Nanobody variants against a bacterial tRNA-specific adenosine deaminase

The target was a tRNA-specific adenosine deaminase from Pseudomonadota, a type of enzyme that converts adenosine to inosine in tRNA.

Target sequence: MARRMTVADDDLLLLRETIRIASEAREAGNHPFGALLASADGSVLLTSGNTYLEDRGTGHAELNVARAAARAYEPEFLATCTLYTSVEPCSMCAGSVYWAGIGRLVYGMPEARLGELTGSNPENLTMSLPCRQVLAAGQRQVKVEGPFPELEDEIAEAHKGFW

The binder was a nanobody of 122 residues, starting from this sequence: AVQLQASGGGFVQPGGSLRLSCAASGFTSRIYAMGWFRQAPGKEREFVSAINTILGRTYYADSVKGRFTISRDNSKNTVYLQMNSLRAEDTATYYCAASRGYSIFAQSSLYWGQGTQVTVSS

Co-folded model of the target and the binder:
Amino acid sequence: MARRMTVADDDLLLLRETIRIASEAREAGNHPFGALLASADGSVLLTSGNTYLEDRGTGHAELNVARAAARAYEPEFLATCTLYTSVEPCSMCAGSVYWAGIGRLVYGMPEARLGELTGSNPENLTMSLPCRQVLAAGQRQVKVEGPFPELEDEIAEAHKGFW
Amino acid sequence: AVQLQASGGGFVQPGGSLRLSCAASGFTSRIYAMGWFRQAPGKEREFVSAINTILGRTYYADSVKGRFTISRDNSKNTVYLQMNSLRAEDTATYYCAASRGYSIFAQSSLYWGQGTQVTVSS
């Protein structure tokens, strides 16, 4: 077997970058979430962290990336792209990925584990509607990969002491 | 301020080798790609090589594949271009470029260094 990096290896490296983006968002006083858009060859096209301080409840990292992607690229190109995000996207963000035309979604930590960390914090009352259910209801298919258990502790670390 | 300092150019005979380096400084956010472009007199600037800083993946123009190798050091702020089997048509000013969230191929969005001259002549 050749010693080539696989799609799964690329996914782990790009997901780790979203963890760094999440930490940077927290350092700025925003919620600890990060996302990025990559082309099929793994080139990072767009990045965003959470922007709660400016945008409040809709300032999610995934929505920020998906909205910027829709402005910058045609749907046919976005169908070949992947959005990476540190935590399983909520229904709002899943919808934004769908409507932007992004073909693939990869997330690190499941929303259920996030709920354990955030509890009843009023800044993040989670909806408990899996992104796979949202995306499966659409007429266009979006490929979903996640969770990645090997990254969950790294992702959760950015959230400790925050909520 | 953002600066890209390129060095290592010079004069070499056909078939020879040179190694270019580019050191990045002054960046306040992550650099996602670094690379090299070149421009010969009277020609448009053309892509030579790039490296993805997250994946380590490398890219080469067809004209240099097999002869040039791009690499990045452990500091992640310096890239190198090893140029082997040089030809007269490789004569150009070589420019280092960096991307902070756009493709290295979107030239209008790149940060550019000053060029370093490579001259291949018998």

The site had two neighbouring parts. A helical face of the target presented Leu13, Leu14 and Ile21 among the charged Asp10, Glu17, Arg20 and Glu24. Beside it, a loop running from Asp41 to Val44 led into a strand bearing Leu45 and Thr47, with Tyr73 nearby. Numbering is sequential along each chain and follows no antibody convention.

All structures and effects on binding described here came from a structure prediction model, and none was measured at the bench. Each trial was built on, and compared with, the best design so far, called the incumbent.

Trial 1. Mutating the binder's Ile54 to Met, in CDR2, lowered the predicted affinity. The isoleucine had rested against Leu13, Leu14 and Glu17 on the target helix. The variant could not be placed reliably, so its contacts were unknown. Methionine is also hydrophobic, but it is longer and more flexible, which suggested that shape mattered at this patch as well as greasiness.

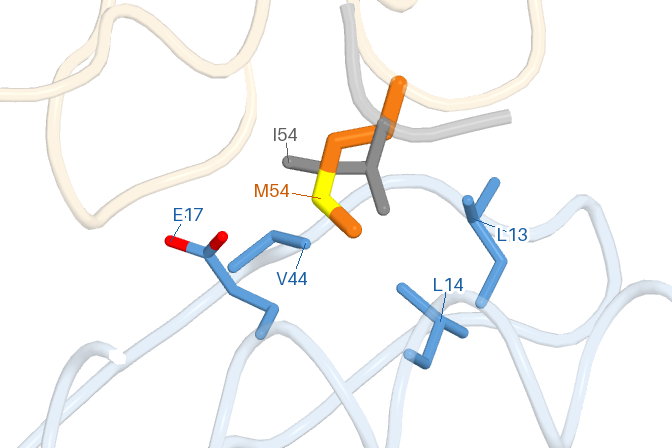
Ile54 to Met near target Leu13, Leu14, Glu17 and Val44, with the old side chain in gray, the new one in orange and the target's residues in blue. Dashes in these pictures mark polar contacts in a single prediction; the text goes by what most predictions agree on, which may be fewer bonds.

Trial 2. Ile54 to Met was combined with Leu55 to Tyr, and this variant was far less likely to bind, by the model. In the incumbent, binder Leu55 lay against target Asp10, Leu13, Leu14 and Gly42, bridging helix and loop. Again no trustworthy pose emerged. The loss was larger than with methionine alone, so the tyrosine probably added a penalty, perhaps because its broad ring fitted poorly where leucine had sat.

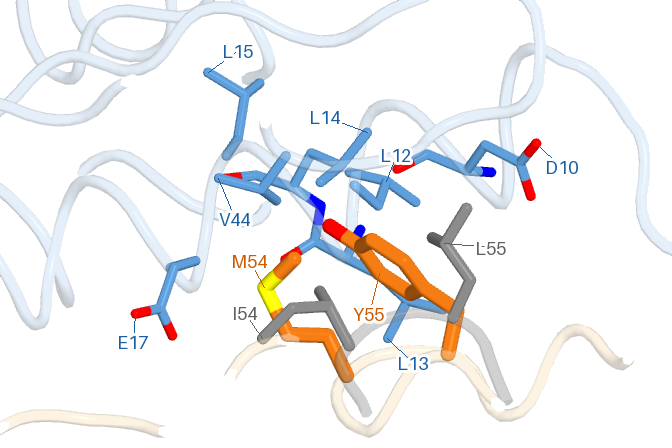
Ile54 to Met and Leu55 to Tyr, shown with target Asp10, Leu13, Leu14 and Glu17.

Trial 3. With Ile54 to Phe alone, predicted affinity was far lower. The model did not settle on a complex, leaving it unclear what became of the contacts with target Leu13, Leu14 and Glu17. Taken with the methionine result, this pointed to a space that suited a compact, branched side chain and had little room for a rigid aromatic ring.

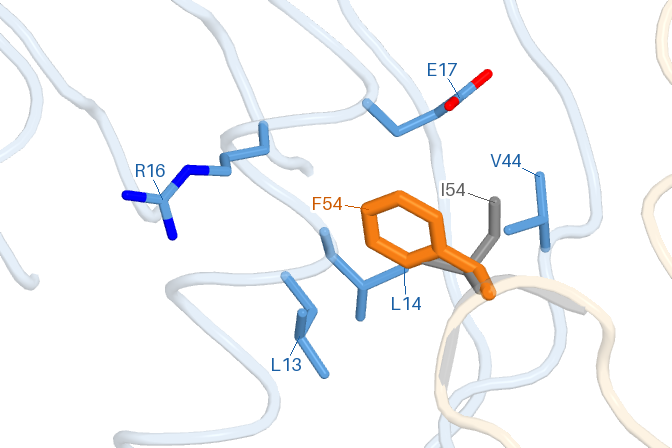
Ile54 to Phe beside target Leu13, Leu14, Arg16 and Glu17.

Trial 4. Pairing Arg30 to Phe in CDR1 with Ile54 to Asn made the nanobody far less likely to bind, by the model. Binder Arg30 had formed a salt bridge with target Glu17 while lying against the like-charged Arg20. Phenylalanine could not keep that bridge, and asparagine would bring a polar amide to the target's leucines. With no dependable pose and neither mutation tested alone, the loss could not be divided between them.

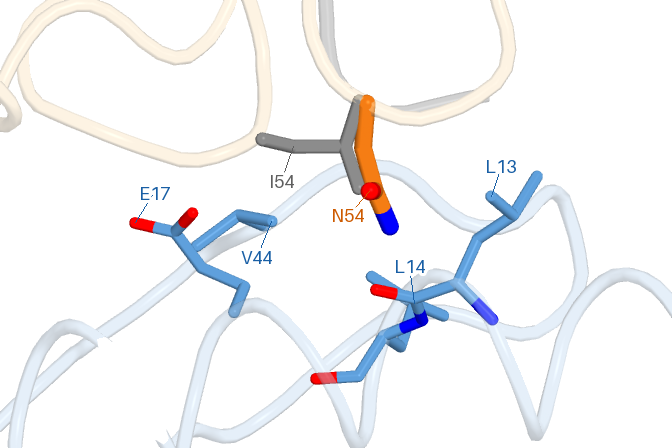
Ile54 to Asn with target Leu13, Leu14, Glu17 and Val44.

Trial 5. Arg57 to Ser, in CDR2, gave a much lower predicted affinity. The arginine had tied together both parts of the site, through a salt bridge to target Asp10 and a hydrogen bond to the backbone of Asp41. The variant's placement was uncertain, but serine has neither the charge nor the reach for that job, a likely reason for the loss.

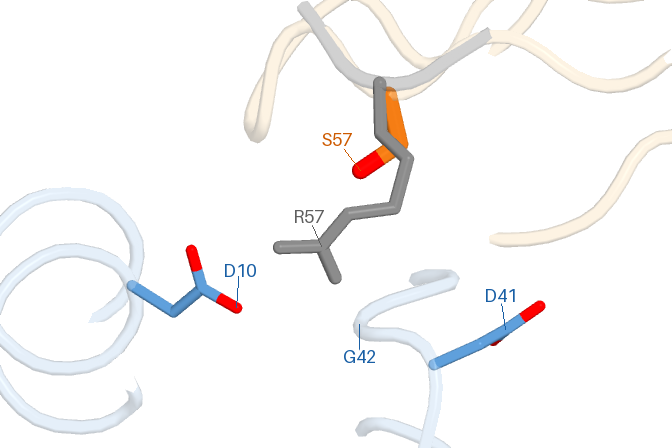
Arg57 to Ser near target Asp10, Asp41 and Gly42.

Trial 6. Tyr102 to Arg, in CDR3, raised the predicted affinity, and the variant replaced the starting design as the incumbent. The tyrosine had only grazed target Val44, Leu45 and Tyr73, and the arginine made similarly light contact with Val44, Leu45 and Ala72. Elsewhere, binder Tyr59 lost its hydrogen bond to the backbone of target Asp41. These contacts did not explain the gain.

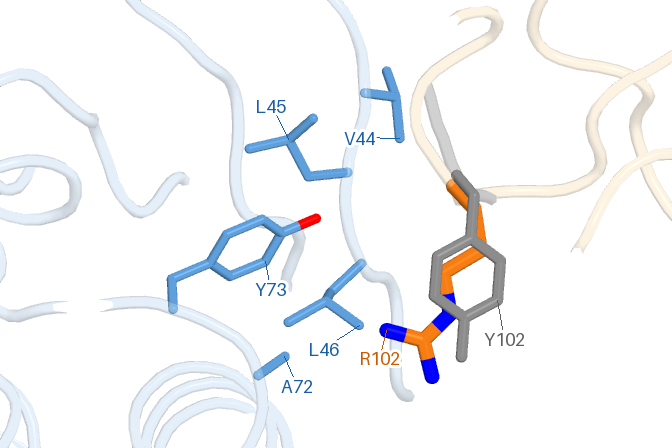
Tyr102 to Arg among target Val44, Leu45, Ala72 and Tyr73.

Trial 7. After Gly101 to Met, next door in CDR3, the design was less likely to bind, by the model. The glycine had made a main-chain hydrogen bond with the backbone of target Leu46. Methionine instead leaned on Leu45, while binder Tyr59 recovered its bond to the Asp41 backbone. Glycine allows backbone angles that other residues resist, so adding a side chain may have cost the loop more than the new packing repaid.

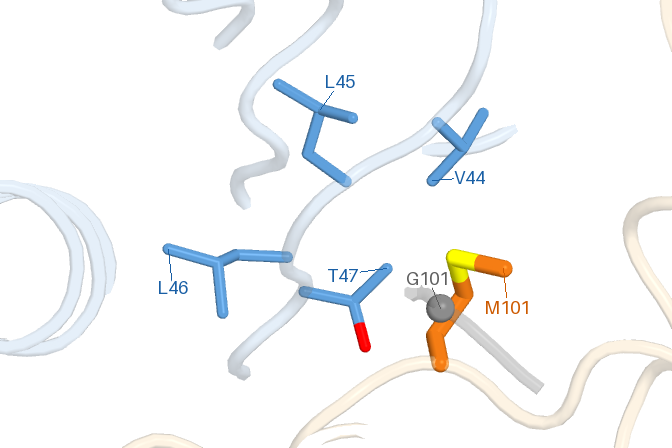
Gly101 to Met alongside target Val44, Leu45, Leu46 and Thr47.

Trial 8. Two CDR3 mutations, Ser103 to Asp and Phe105 to Arg, together gave a higher predicted affinity, and both were carried forward. Phe105 had made no lasting contact, whereas the arginine formed a salt bridge with target Asp41 and a hydrogen bond to Ser43. Position 103 stayed peripheral, brushing target Ser43 and Leu45 in place of Val44 and Leu45. Binder Tyr59 traded its hydrogen bond with the Asp41 side chain for one with that residue's backbone, and Gly101 lost its bond to target Leu46. The new salt bridge was a plausible source of the gain, although neither mutation was made separately.

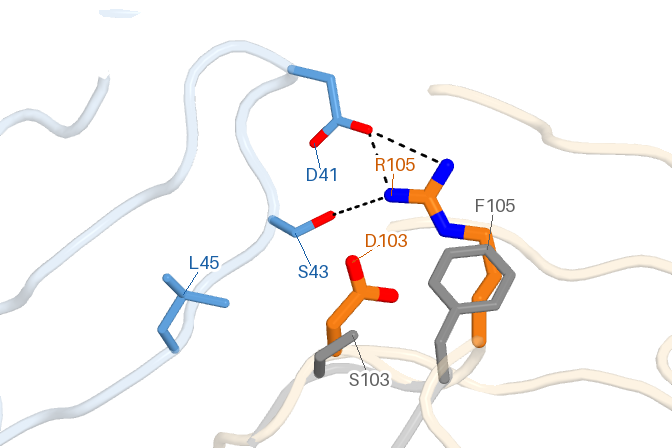
Ser103 to Asp and Phe105 to Arg, with target Asp41, Ser43 and Leu45.

Trial 9. Changing Arg105 to Thr left the nanobody far less likely to bind, by the model. The salt bridge to target Asp41 and the hydrogen bond to Ser43 disappeared, the threonine found no stable partner, and the binder shifted on the target. Because binder Asp103 was still present, this isolated position 105 and supported the idea that a long, positive side chain mattered there.

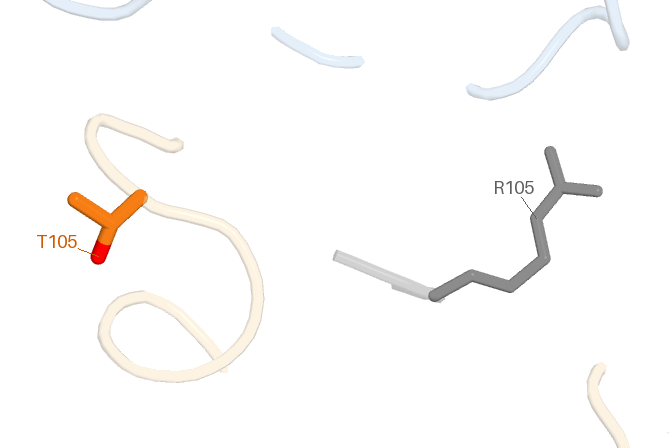
Arg105 to Thr, with no target residue close enough to be drawn.

Trial 10. Arg30 to Gly, in CDR1, raised the predicted affinity and became part of the incumbent. It gave up the salt bridge with target Glu17, but also removed a positive charge pressed against target Arg20, which the glycine only skimmed. Over in CDR3, binder Arg102 gained a main-chain hydrogen bond with the backbone of target Val44. Relief of the repulsion, perhaps with a small resettling of the loops, seemed to outweigh the lost bridge.

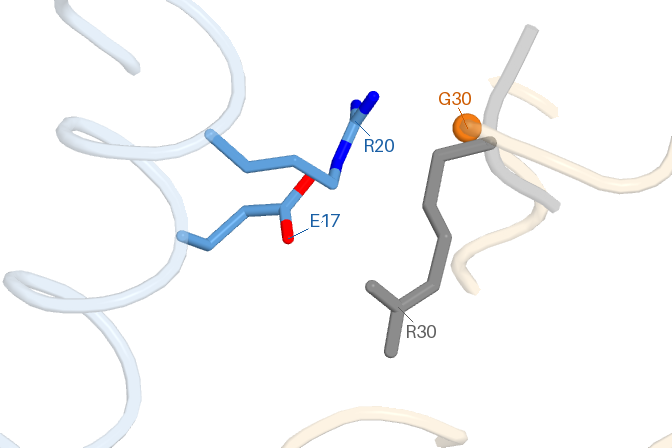
Arg30 to Gly next to target Glu17 and Arg20.

Trial 11. With Arg105 to Glu, predicted affinity was lower. The salt bridge to target Asp41 was lost, and the glutamate made no persistent contact, as might be expected of an acid facing another acid. Binder Asp103 no longer sat close to Asp41, but any relief from that was evidently too small to compensate. Like threonine, glutamate could not stand in for the arginine.

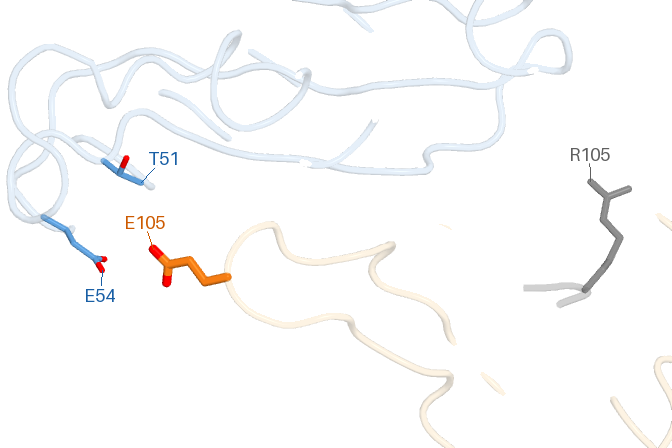
Arg105 to Glu, shown with target Thr51 and Glu54.

Trial 12. Gly30 to Asp made the design less likely to bind, by the model. The aspartate formed a salt bridge with target Arg20, and the backbone of binder Ser29 gained a hydrogen bond to the same residue. However, the new carboxylate lay near target Glu17 and Glu24, and binder Arg102 lost its backbone bond to Val44. Arginine and aspartate at position 30 had each met both an opposite and a like charge, which may be why glycine fared better on this mixed surface.

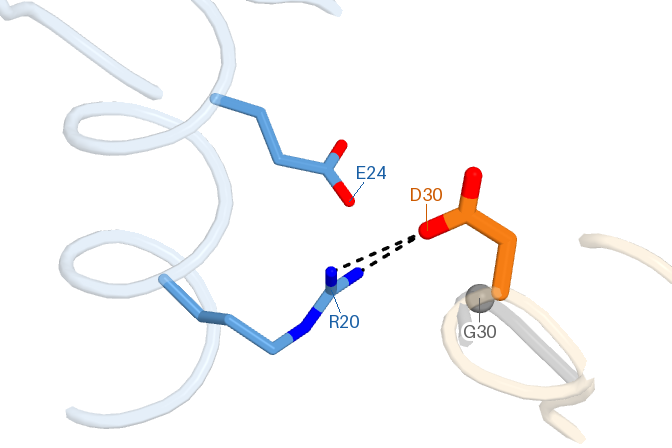
Gly30 to Asp near target Arg20 and Glu24.

Trial 13. Ser29 to Thr, in CDR1, left the predicted affinity essentially unchanged, and the incumbent kept its serine. That serine had hydrogen-bonded to target Arg20 and Glu24, whereas threonine made only glancing contact with them. Those bonds apparently contributed little, as often happens where water can satisfy the same polar groups.

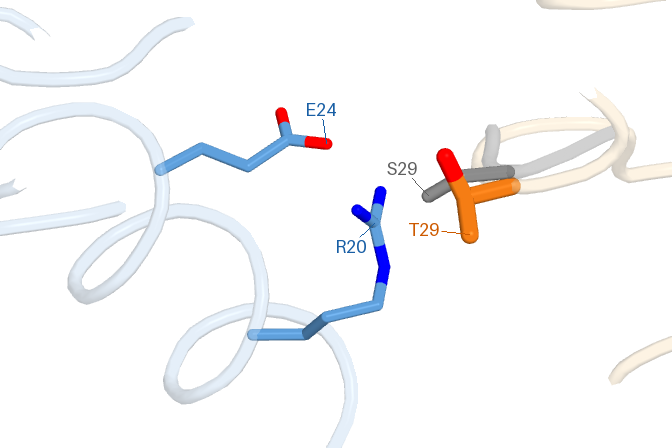
Ser29 to Thr beside target Arg20 and Glu24.

Trial 14. Mutating Tyr32 to Arg, also in CDR1, sent the predicted affinity far lower. The tyrosine had nestled against target Glu17, Val44 and Thr47 and hydrogen-bonded to Glu17 and Arg20, engaging helix, loop and strand at once. No reliable complex was obtained for the variant. Arginine might in principle pair with Glu17, but it would probably forfeit the ring's packing and bring positive charge close to Arg20.

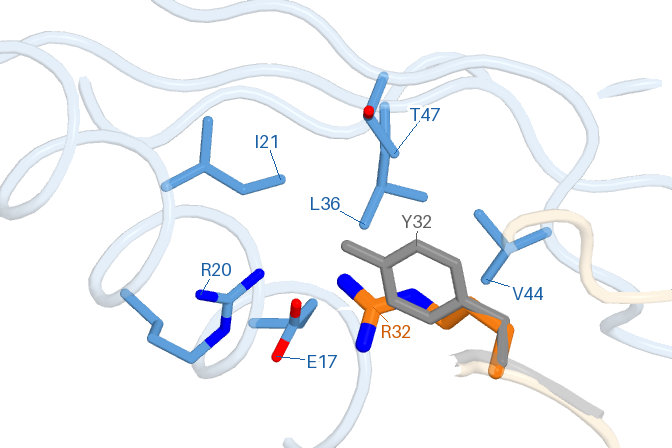
Tyr32 to Arg among target Glu17, Arg20, Ile21, Val44 and Thr47.

Trial 15. The CDR2 mutation Asn52 to Asp produced a design far less likely to bind, by the model. The asparagine had hydrogen-bonded to the backbone of target Gly42, which the aspartate hardly touched. Binder Arg102 also lost its backbone bond to target Val44, and Asp103 was no longer near target Asp41. Asparagine and aspartate are almost the same size, so the likely cause was chemical: an amide donor had become a carboxylate beside an already acidic loop.

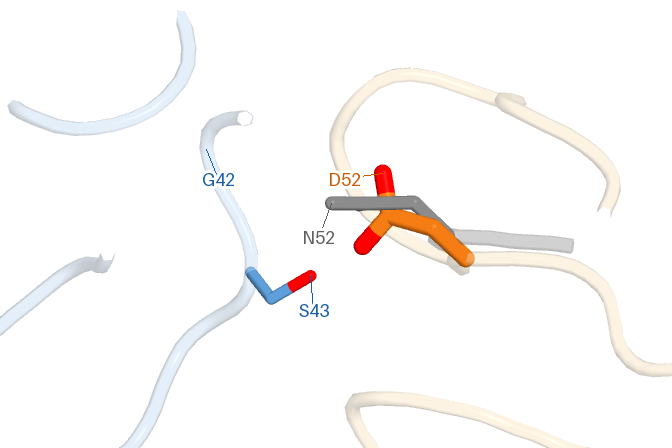
Asn52 to Asp with target Gly42 and Ser43.

Trial 16. Gly30 to Glu and Gly101 to Phe were made together, and predicted affinity was much lower. Both glycines had been at the margin of contact, the first with target Arg20 and the second with Val44 and Leu45. The model could not position the variant with confidence. An acid at 30 and a large side chain at 101 had each been unfavorable earlier, so either or both could have been responsible.

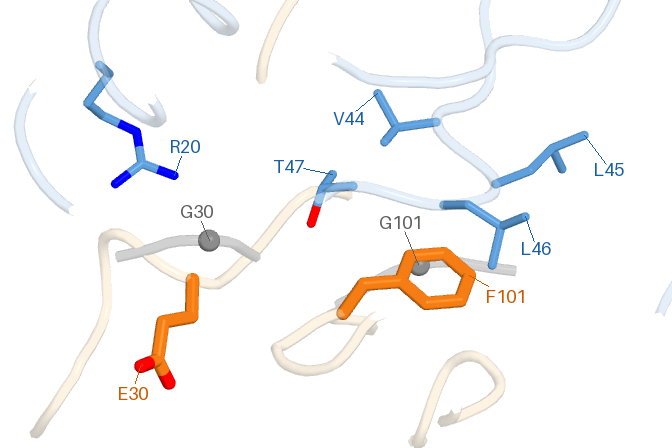
Gly30 to Glu and Gly101 to Phe, with target Arg20, Val44, Leu45, Leu46 and Thr47.

Trial 17. Arg102 to Gly made the nanobody more likely to bind, by the model, and this variant became the incumbent. Before and after, the main chain at 102 hydrogen-bonded to the backbone of target Val44 and Leu45, so the contacts alone did not account for the gain. Since arginine had outdone tyrosine and glycine now outdid arginine, one reading was that this position worked through its backbone, and a large side chain was a burden.

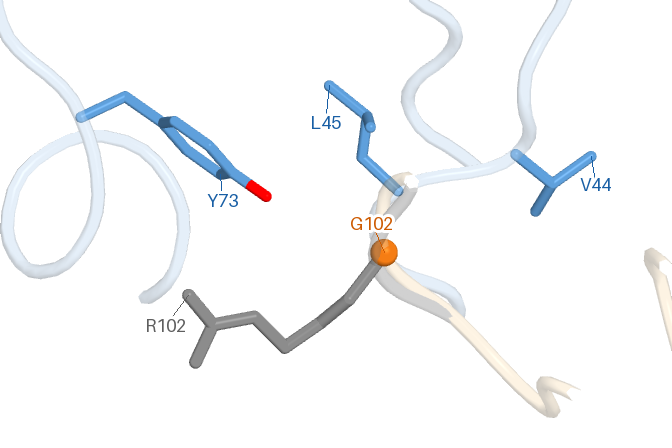
Arg102 to Gly near target Val44, Leu45 and Tyr73.

Trial 18. With Gln107 to Met, further along CDR3, the design was about as likely to bind as before, by the model, and the mutation was not kept. Neither residue made sustained contact with the target, consistent with a position outside the interface.

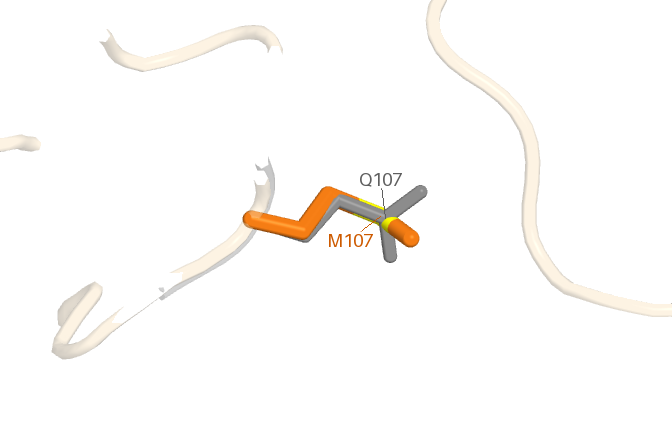
Gln107 to Met, with no target residue near enough to be shown.

The best design overall was the one from trial 17. Relative to the start it carried Arg30 to Gly, Tyr102 to Gly, Ser103 to Asp and Phe105 to Arg. Its predicted affinity was far higher, and its interface was modelled with confidence.

Final sequence: AVQLQASGGGFVQPGGSLRLSCAASGFTSGIYAMGWFRQAPGKEREFVSAINTILGRTYYADSVKGRFTISRDNSKNTVYLQMNSLRAEDTATYYCAASRGGDIRAQSSLYWGQGTQVTVSS

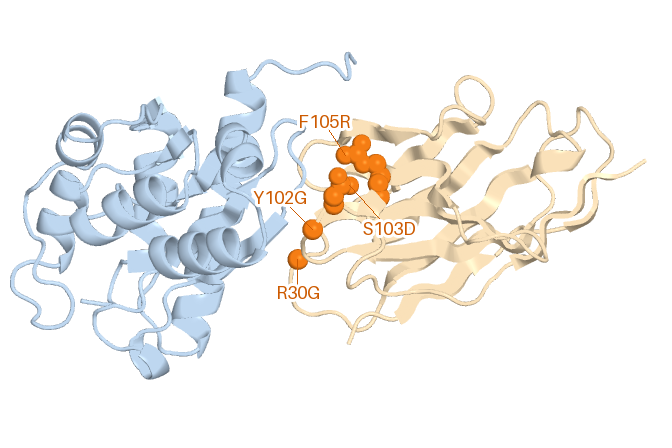
The whole final complex, with the target in pale blue, the binder in pale orange and the side chains that differ from the start as orange spheres.

For this target, the predictions favored a closely fitted core from CDR1 and CDR2. Binder Tyr32 supplied a ring against target Val44 and Thr47 and hydrogen bonds to Glu17 and Arg20, while the branched aliphatic Ile54 and Leu55 covered target Leu13 and Leu14. Around target Asp10, Asp41 and Gly42, the preference was for positive charge and hydrogen-bond donors, provided by binder Arg57, Arg105 and Asn52. Binder Tyr59 also engaged Asp41 but was never varied, and Asp103, which remained close to that like charge, had no demonstrated benefit of its own.

Glycine was the favored residue among those tried at binder position 30, facing the helix's mixed charges, and at 101 and 102, where CDR3 ran along the target's backbone. The predictions argued against longer or aromatic replacements at 54 and 55, arginine at 32, a charge of either sign at 30, an acid at 52, bulk at 101 or 102, and giving up the arginine at 57 or 105.